A proline set between two aspartates marks the binding site on this WYL domain-containing protein from Crateriforma. It lies in a loop next to a helix, near strands that present both hydrophobic side chains and arginines. The binder was a nanobody of 121 residues. All structures and outcomes described here were computed, and none was measured in the laboratory.

Target sequence: MTERELKRMRSLLMKASDPDRYAARIQYIDADGKVTDRIISPIRMTTPTTVRALCLQREEVRQFRLASIRTIELVPAHEVTMGRESEW

Starting nanobody: QVQLQESGGGLVQPGGSLRLSCAASGRTFNSLVFSWFRQAPGKEREFVATADVEDDDTFYADSVQGRFTVSRDNAKNTVYLQMNSLKPEDTAVYYCAIKFLGPRRRLYYYWGQGTQVTVSS

Predicted starting complex, target first:
Amino acid sequence: MTERELKRMRSLLMKASDPDRYAARIQYIDADGKVTDRIISPIRMTTPTTVRALCLQREEVRQFRLASIRTIELVPAHEVTMGRESEW
Amino acid sequence: QVQLQESGGGLVQPGGSLRLSCAASGRTFNSLVFSWFRQAPGKEREFVATADVEDDDTFYADSVQGRFTVSRDNAKNTVYLQMNSLKPEDTAVYYCAIKFLGPRRRLYYYWGQGTQVTVSS
Repeated sequence: MTERELKRMRSLLMKASDPDRYAARIQYIDADGKVTDRIISPIRMTTPTTVRALCLQREEVRQFRLASIRTIELVPAHEVTMGRESEW
Repeated sequence: QVQLQESGGGLVQPGGSLRLSCAASGRTFNSLVFSWFRQAPGKEREFVATADVEDDDTFYADSVQGRFTVSRDNAKNTVYLQMNSLKPEDTAVYYCAIKFLGPRRRLYYYWGQGTQVTVSS
């Protein structure tokens, strides 16, 4: 993974951390070597090459290695299950 | 419901300092992801800094690393952004935000109203 690719990916992840505008859709190689589709809301980089994020499919916070992200794209937040908490 | 109120913005000369505050009501910080964002005119809102309340870690955008410091006071439900060595390119409206996962695969979030920071000679 080149430094240019790493820098681009970190920039996209930080843009996706804005929950009103974006999430990130990624293809991720898991520990078993399987490529999975994930929707994530990044929290922070834990190292220069690892990101901590809310993972909507797993309904949990997880860490993702950038080297294991095959593809990443910003998606509009409204296309995912997101929203402000409503008071009843 | 969570309400966020920012304060501390203003006009400052290059090289100066400001301290932003964000007071939260209606929920404690213990379970929330807290972040600062900023938006300059004509630009998309961008990430500035995060305080991860679960493990006391912080993270900063490259453009502010070493100049800005996030801290929190849990007794006051307040998070701060100390901004030092300010530059004209730091001029923006600064927002605090919280987010967390809720039931049914939903991301919940709240924004403050924003506070203007202007850095000019």

Residues are numbered sequentially along each chain, without an antibody numbering scheme. In the starting model, the nanobody's framework covered the target's Met14 and its loop around Pro19, while acidic residues in CDR2 paired with the target's Arg44 and Arg52. CDR3 reached from Pro19 to the target's C-terminal tail. Each round made two substitutions in the nanobody and compared the result with the parent sequence, the best design up to that point.

## Round 1: positions 104 and 108

Arg104 to Lys and Tyr108 to Glu both fell in CDR3. The arginine had no steady partner, whereas the tyrosine rested against the target's Arg84 and Glu85.

The variant ranked lower and was dropped. It could not be placed reliably on the target. Trading an aromatic ring for a negative charge beside Glu85 may have been unfavorable.

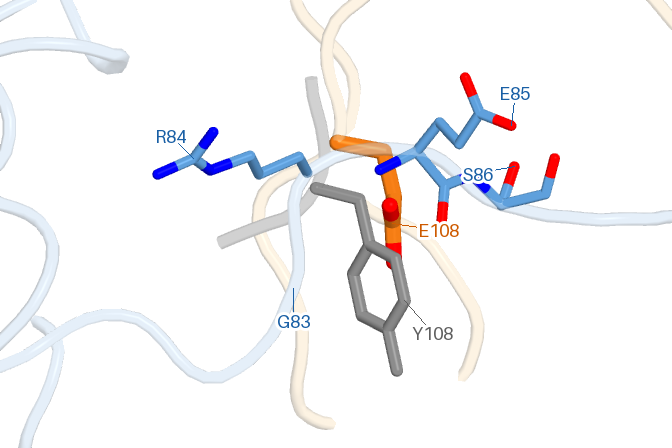
Tyr108 to Glu near the target's Arg84 and Glu85, with the old side chain in gray, the new one in orange and target residues in blue. The close-ups each come from a single predicted structure, whose polar contacts are dashed; the text counts only contacts that most of the models share.

## Round 2: positions 27 and 110

Arg27 to Tyr in CDR1 was paired with Tyr110 to Trp in CDR3. Neither original residue made lasting contact with the target.

A predicted loss followed, and the parent stayed. The binding position became uncertain, which the original contacts do not explain.

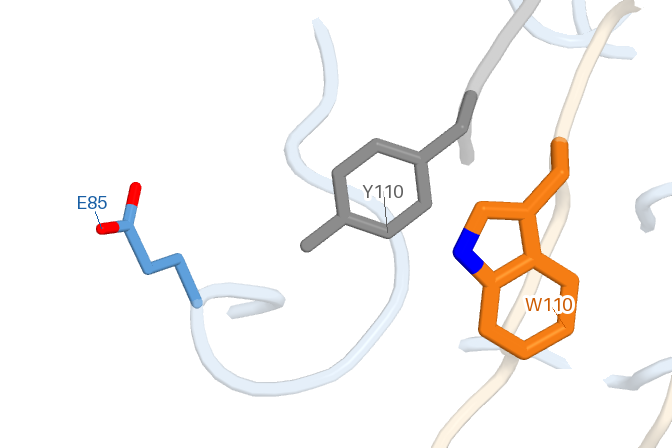
Tyr110 to Trp, shown with the target's Glu85.

## Round 3: positions 100 and 107

This round combined Phe100 to Leu with Leu107 to Phe, both in CDR3. Phe100 only grazed the target's Leu54. Leu107 lay against the target's Pro19, Ser41 and Met82, and made a backbone hydrogen bond with Gly83.

The pair ranked below the parent and was discarded. No dependable complex emerged. Phenylalanine is hydrophobic like leucine, but its rigid ring may have fitted the space at 107 poorly.

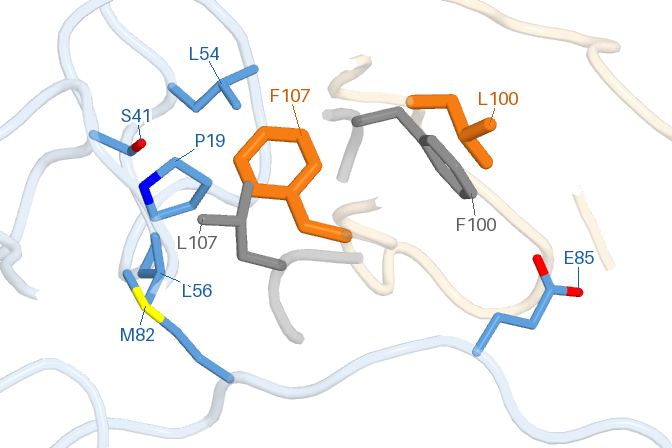
Leu107 to Phe and Phe100 to Leu, overlaid on the parent's pose near the target's Pro19, Ser41, Leu54 and Met82.

## Round 4: positions 59 and 101

Phe59 to Tyr changed a CDR2 residue that covered the target's Met14, Arg44 and Met45. Leu101 to Pro changed a CDR3 residue lying on the target's Leu54, Glu59 and Glu60.

The result was a predicted loss, so neither was kept. With no trustworthy pose, the cause remained open: a hydroxyl may suit the methionine surface poorly, or proline may have bent CDR3 unfavorably.

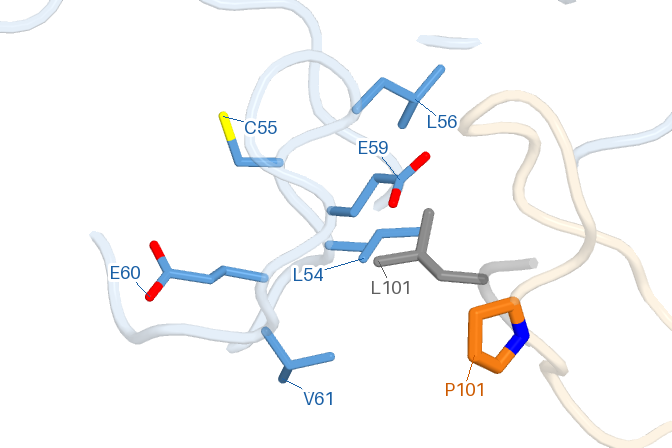
Leu101 to Pro beside the target's Leu54, Glu59 and Glu60.

## Round 5: positions 100 and 110

Phe100 to Tyr came with Tyr110 to Gly. The phenylalanine had brushed the target's Leu54, and the tyrosine had no regular partner.

This variant ranked higher and became the parent sequence. Tyr100 leaned on the target's Glu85 and hydrogen-bonded to it, while Gly110 touched it lightly. The nanobody's Tyr109 also gained a backbone hydrogen bond to Glu85. The added hydroxyl and the removal of bulk could each have helped the target's tail settle against CDR3.

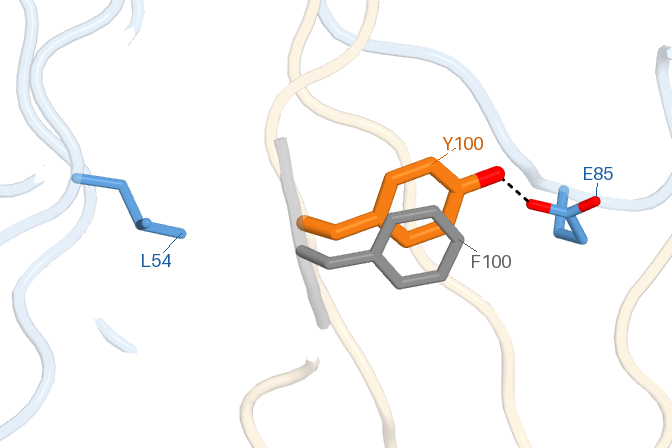
Phe100 to Tyr with the target's Leu54 and Glu85.

## Round 6: positions 50 and 107

Thr50 to Ile altered a CDR2 residue in slight contact with the target's Ile43 and Arg44. Leu107 to Gly removed a side chain now nestled among the target's Pro19, Ser41, Leu56 and Met82.

The predicted loss was large, and the parent was retained. The model found no convincing placement. Glycine probably left the hydrophobic patch uncovered and loosened a backbone that had been hydrogen-bonded to the target.

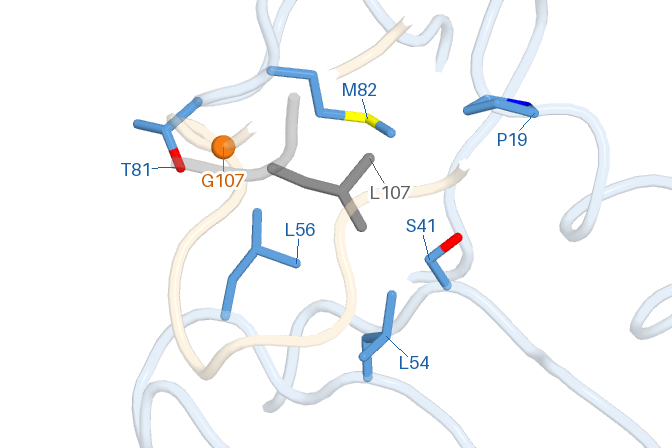
Leu107 to Gly, overlaid on the parent's pose among the target's Pro19, Ser41, Leu56 and Met82.

## Round 7: positions 99 and 110

Lys99 to Met was joined by Gly110 to Tyr, a reversal at a position just touching the target's Glu85. Lys99, in CDR3, hydrogen-bonded to the target's Ser41 and to the backbone of Ser17 and Pro42, and lay along Pro19 and Leu54.

The variant ranked far lower and was rejected. Its pose was unresolved. Methionine resembles lysine's stem but lacks the amino group, so it presumably forfeited those hydrogen bonds. The restored bulk at 110 may also have contributed.

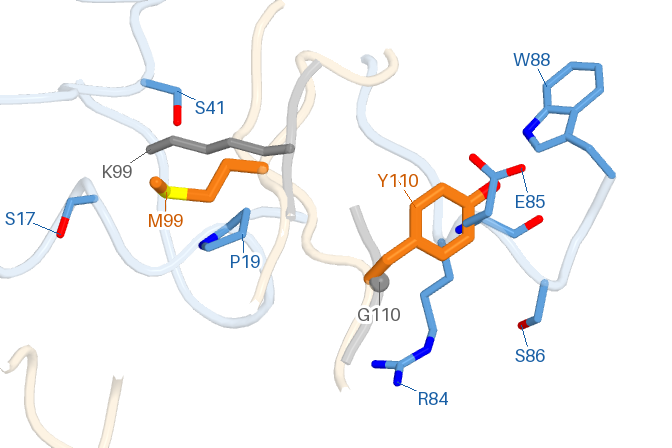
Lys99 to Met and Gly110 to Tyr, overlaid on the parent's pose near the target's Ser17, Pro19, Ser41 and Glu85.

## Round 8: positions 53 and 107

Val53 to Gln affected a CDR2 residue that skimmed the target's Arg52. Leu107 to Val shortened the side chain on the target's patch around Pro19 and Met82.

A large predicted loss left the parent in place, and the variant had no reliable binding mode. Valine, shorter and branched nearer the backbone, may not have filled the space that leucine did.

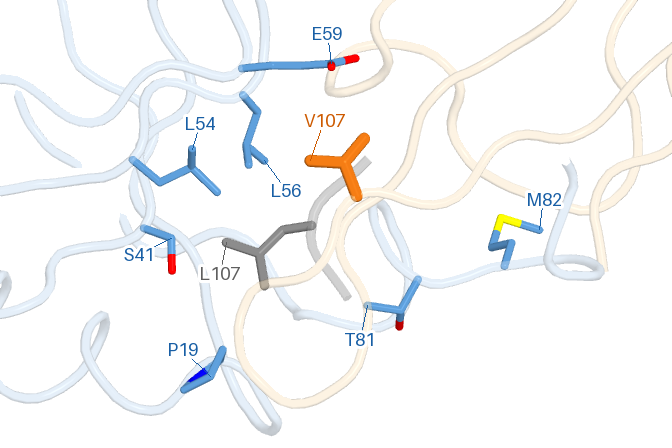
Leu107 to Val near the target's Pro19, Ser41, Leu56 and Met82.

## Round 9: positions 27 and 58

Arg27 to Asn was tried with Thr58 to Val. The arginine had no steady contact, and the threonine, in CDR2, only just reached the target's Arg44.

The design ranked lower and was set aside. Its position on the target was uncertain, and such sparse contacts offer no explanation.

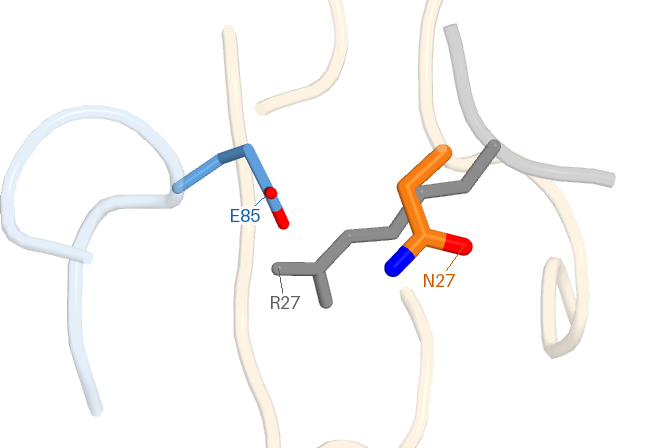
Arg27 to Asn, overlaid on the parent's pose with the target's Glu85.

## Round 10: positions 99 and 107

Lys99 to Thr and Leu107 to Met replaced two residues that both touched the target's Pro19 and Ser41, the lysine also bonding to the target's backbone.

Together they ranked far below the parent and were abandoned. No credible pose was obtained. Threonine is probably too short to reach lysine's partners, and flexible methionine may not have reproduced leucine's fit.

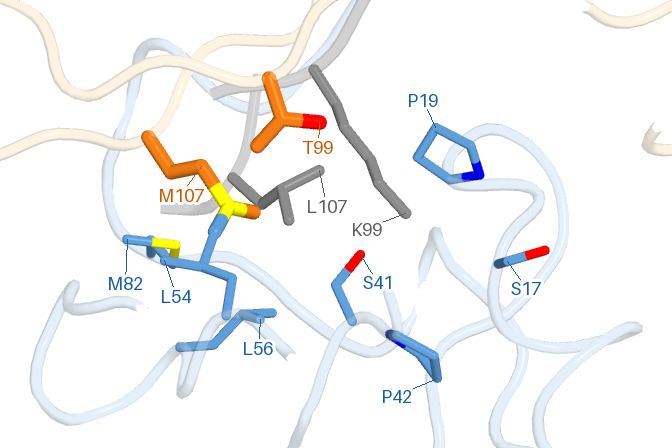
Leu107 to Met and Lys99 to Thr near the target's Ser17, Pro19, Ser41 and Pro42.

## Round 11: positions 99 and 103

Lys99 to Arg kept a positive charge beside the target's Ser17, Ser41 and Pro42. Pro103 to Ser changed a CDR3 residue at the edge of the target's Glu59.

The parent survived, as the predicted loss was large. The complex could not be modelled with confidence. Arginine's broad, flat tip may not fit where lysine's compact one did, though losing proline could also have loosened the loop.

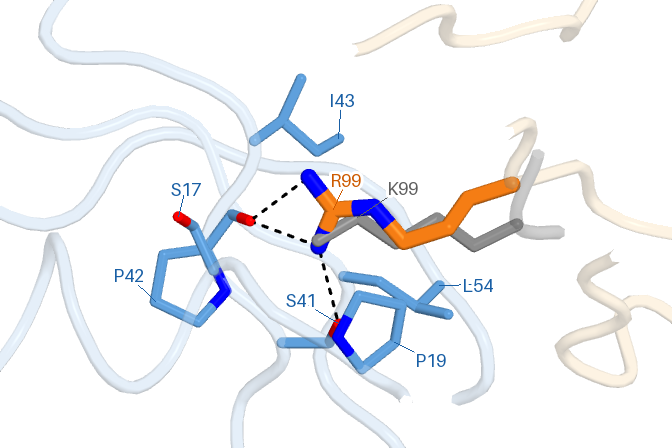
Lys99 to Arg beside the target's Ser17, Pro19, Ser41 and Pro42.

## Round 12: positions 100 and 104

Tyr100 to Asn removed the ring that rested on and hydrogen-bonded to the target's Glu85. Arg104 to Val changed a residue now making a backbone hydrogen bond with the target's Glu59.

This combination ranked much lower and was not kept. It gave no settled pose. Valine favors extended backbone shapes and may have disturbed the loop, but the two effects could not be separated.

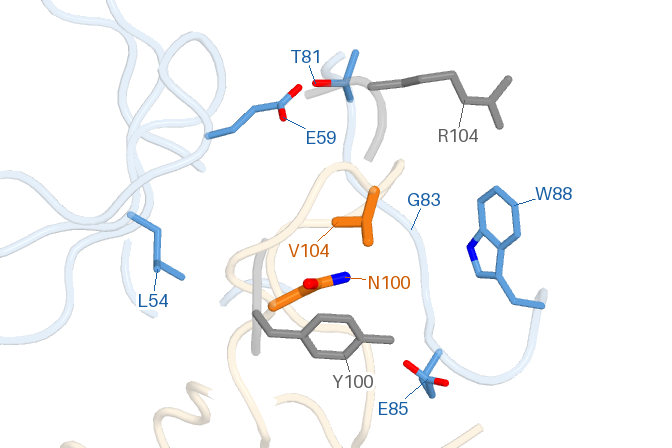
Arg104 to Val and Tyr100 to Asn, overlaid on the parent's pose near the target's Glu59 and Glu85.

## Round 13: positions 108 and 109

Tyr108 to Leu and Tyr109 to Phe were neighbors in CDR3. Tyr108 now lay on the target's Trp88. Tyr109 covered the target's Pro19, Asp20, Gly83 and Arg84, with a hydrogen bond to Asp20.

They brought a predicted gain and were both carried forward. Leu108 only brushed the target's Gly83 and Glu85. Phe109 kept the packing and the backbone bonds to those two residues, while the nanobody's Trp111 took over hydrogen bonding to Asp20. The ring at 109 thus seemed to matter more than its hydroxyl.

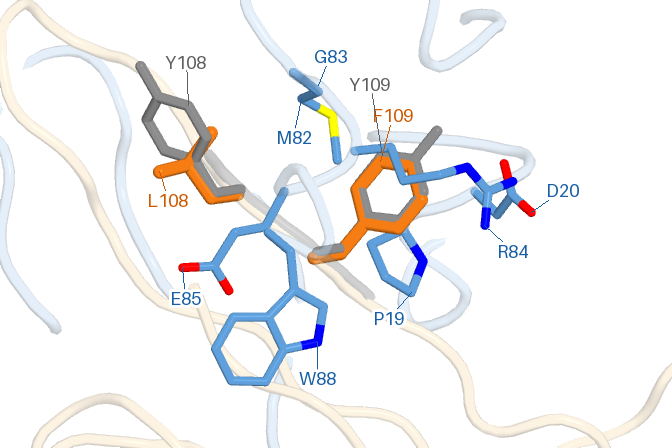
Tyr109 to Phe and Tyr108 to Leu near the target's Pro19, Asp20, Gly83, Glu85 and Trp88.

## Round 14: positions 57 and 100

Asp57 to His changed a CDR2 residue that formed a salt bridge with the target's Arg44. Tyr100 to Asn again replaced the partner of the target's Glu85.

The variant ranked higher, making it the new parent. His57 stayed against Arg44 without the salt bridge, and Asn100 met the target's Trp88, as did the nanobody's Leu32. Framework Phe37 gained packing on the target's Ser17 and Pro19, which may have outweighed the lost polar bonds. Asn100 was therefore tolerated here, suggesting that Val104 or the different parent accounted for round 12.

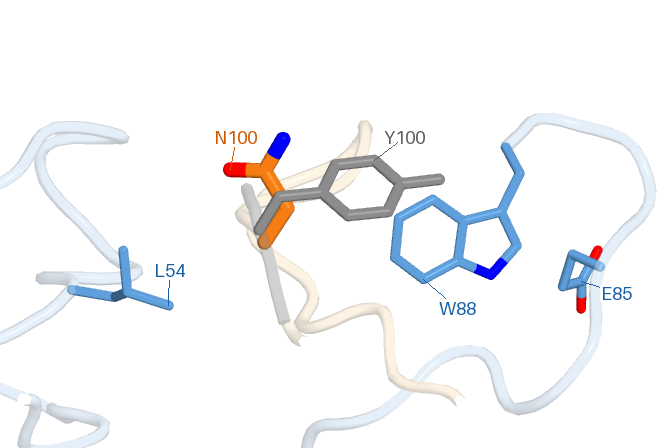
Tyr100 to Asn with the target's Leu54, Glu85 and Trp88.

## Round 15: positions 50 and 106

Thr50 to Tyr enlarged a residue that lightly touched the target's Ile43 and Arg44. Arg106 to Met replaced a CDR3 residue that lay on the target's Val80 and Met82 and bonded to the backbone of Glu79.

The outcome was a predicted loss, and the parent stood. Tyr50 packed on the target's Met14, Arg44 and Met45 and hydrogen-bonded to the Met45 backbone, while Met106 found no lasting partner. The pose moved, and the nanobody's Phe37 lost its packing on Ser17 and Pro19. The larger ring may have won local contacts by displacing others.

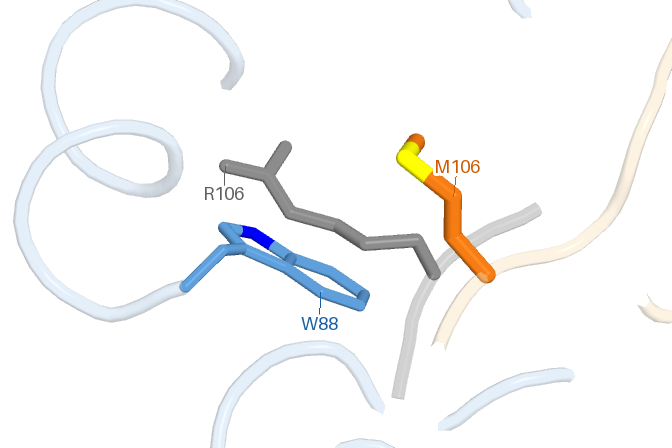
Arg106 to Met near the target's Trp88, with the parent laid onto the new pose.

## Round 16: positions 107 and 108

Leu107 to Gln and Leu108 to Lys made two hydrophobic residues polar. Leu107 sat on the target's Pro19, Ser41, Leu56 and Thr81, and Leu108 on its Met82 and Trp88.

The pair ranked far lower and was discarded. In a shifted pose, Gln107 merely grazed the target's Ser41 and Leu54, without the former backbone hydrogen bonds, and Lys108 hardly reached Trp88. Polar tips are costly to bury, which probably made them poor partners for this surface.

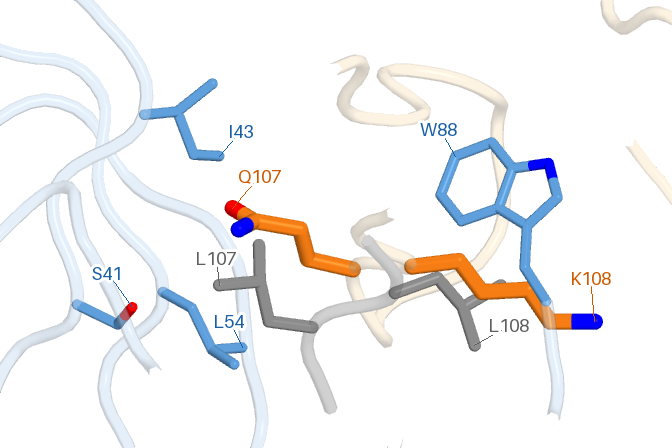
Leu107 to Gln and Leu108 to Lys near the target's Ser41, Leu54 and Trp88, with the parent laid onto the new pose.

## Round 17: positions 102 and 106

Gly102 to Ser was combined with Arg106 to Ser in CDR3. The glycine had slight contact with the target's Glu59, and the arginine held its Glu79, Val80 and Met82.

A predicted gain made this the parent sequence. Ser102 had no steady contact and Ser106 only brushed the target's Ser86, but the pose changed. The nanobody's Glu44 switched its salt bridge from the target's Arg21 to Lys15, and its Thr50 bonded to the backbone of the target's Ile43. The benefit was probably indirect, and it came despite the nanobody's Arg45 approaching the like-charged Arg21.

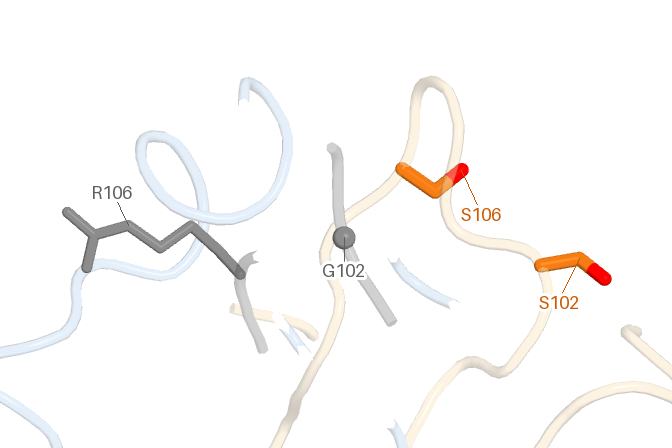
Arg106 to Ser and Gly102 to Ser, with the parent laid onto the new pose and no target residue close enough to be drawn.

## Round 18: positions 54 and 106

Glu54 to Ile replaced a CDR2 residue that by now had no steady partner. Ser106 to Arg restored arginine at a position just touching the target's Ser86.

The variant ranked lower, and neither substitution was kept. Ile54 skimmed the target's Arg52 and Val61, while Arg106 lay on Thr81 and formed a salt bridge with Glu87. The pose shifted, however, costing the nanobody's Asp52 its packing on the target's Arg44 and His57 its hydrogen bond there. The new salt bridge apparently did not make up for this.

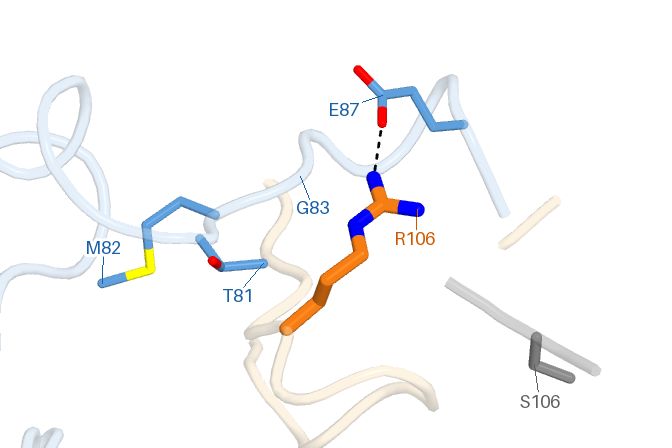
Ser106 to Arg near the target's Thr81, Met82 and Glu87.

## What the predictions favor

The best design came from round 17. It ranked far higher than the start and had a confidently predicted interface. It carried Asp57 to His, Phe100 to Asn, Gly102 to Ser, Arg106 to Ser, Tyr108 to Leu, Tyr109 to Phe and Tyr110 to Gly.

Final nanobody: QVQLQESGGGLVQPGGSLRLSCAASGRTFNSLVFSWFRQAPGKEREFVATADVEDDHTFYADSVQGRFTVSRDNAKNTVYLQMNSLKPEDTAVYYCAIKNLSPRRSLLFGWGQGTQVTVSS

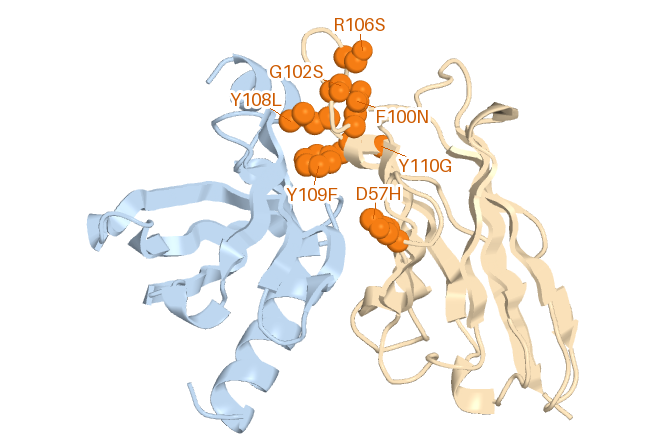
The final complex, with the target in pale blue, the nanobody in pale orange and side chains that differ from the start as orange spheres.

The predictions favor hydrophobic cover for the target's Pro19 and its neighbors Leu54, Leu56 and Met82. The nanobody's Phe109 supplied it in the final pose, with Phe37 and Trp111 also on Pro19. Leu107 occupied that patch in earlier poses, and every variant replacing it ranked lower. So did every variant replacing Lys99, whose slender, charged side chain reached the backbone of the target's Ser17. Because substitutions came in pairs, these patterns are inferences.

Around this center, the models favor the nanobody's aromatic Phe47 and Phe59 on the target's Met14, and its Val33, small polar Thr50 and Leu101 on Ile43. They also favor matched charges: the nanobody's Asp52, supported by His57, at the target's Arg44, Asp52 again at Arg52, Arg45 at Asp18 and Asp20, and Glu44 at Lys15.

The predictions argue against polar or charged replacements for the leucines at 107 and 108, against bulk at 50 and 110, and against adding a contact at the edge when it costs those that hold the pose.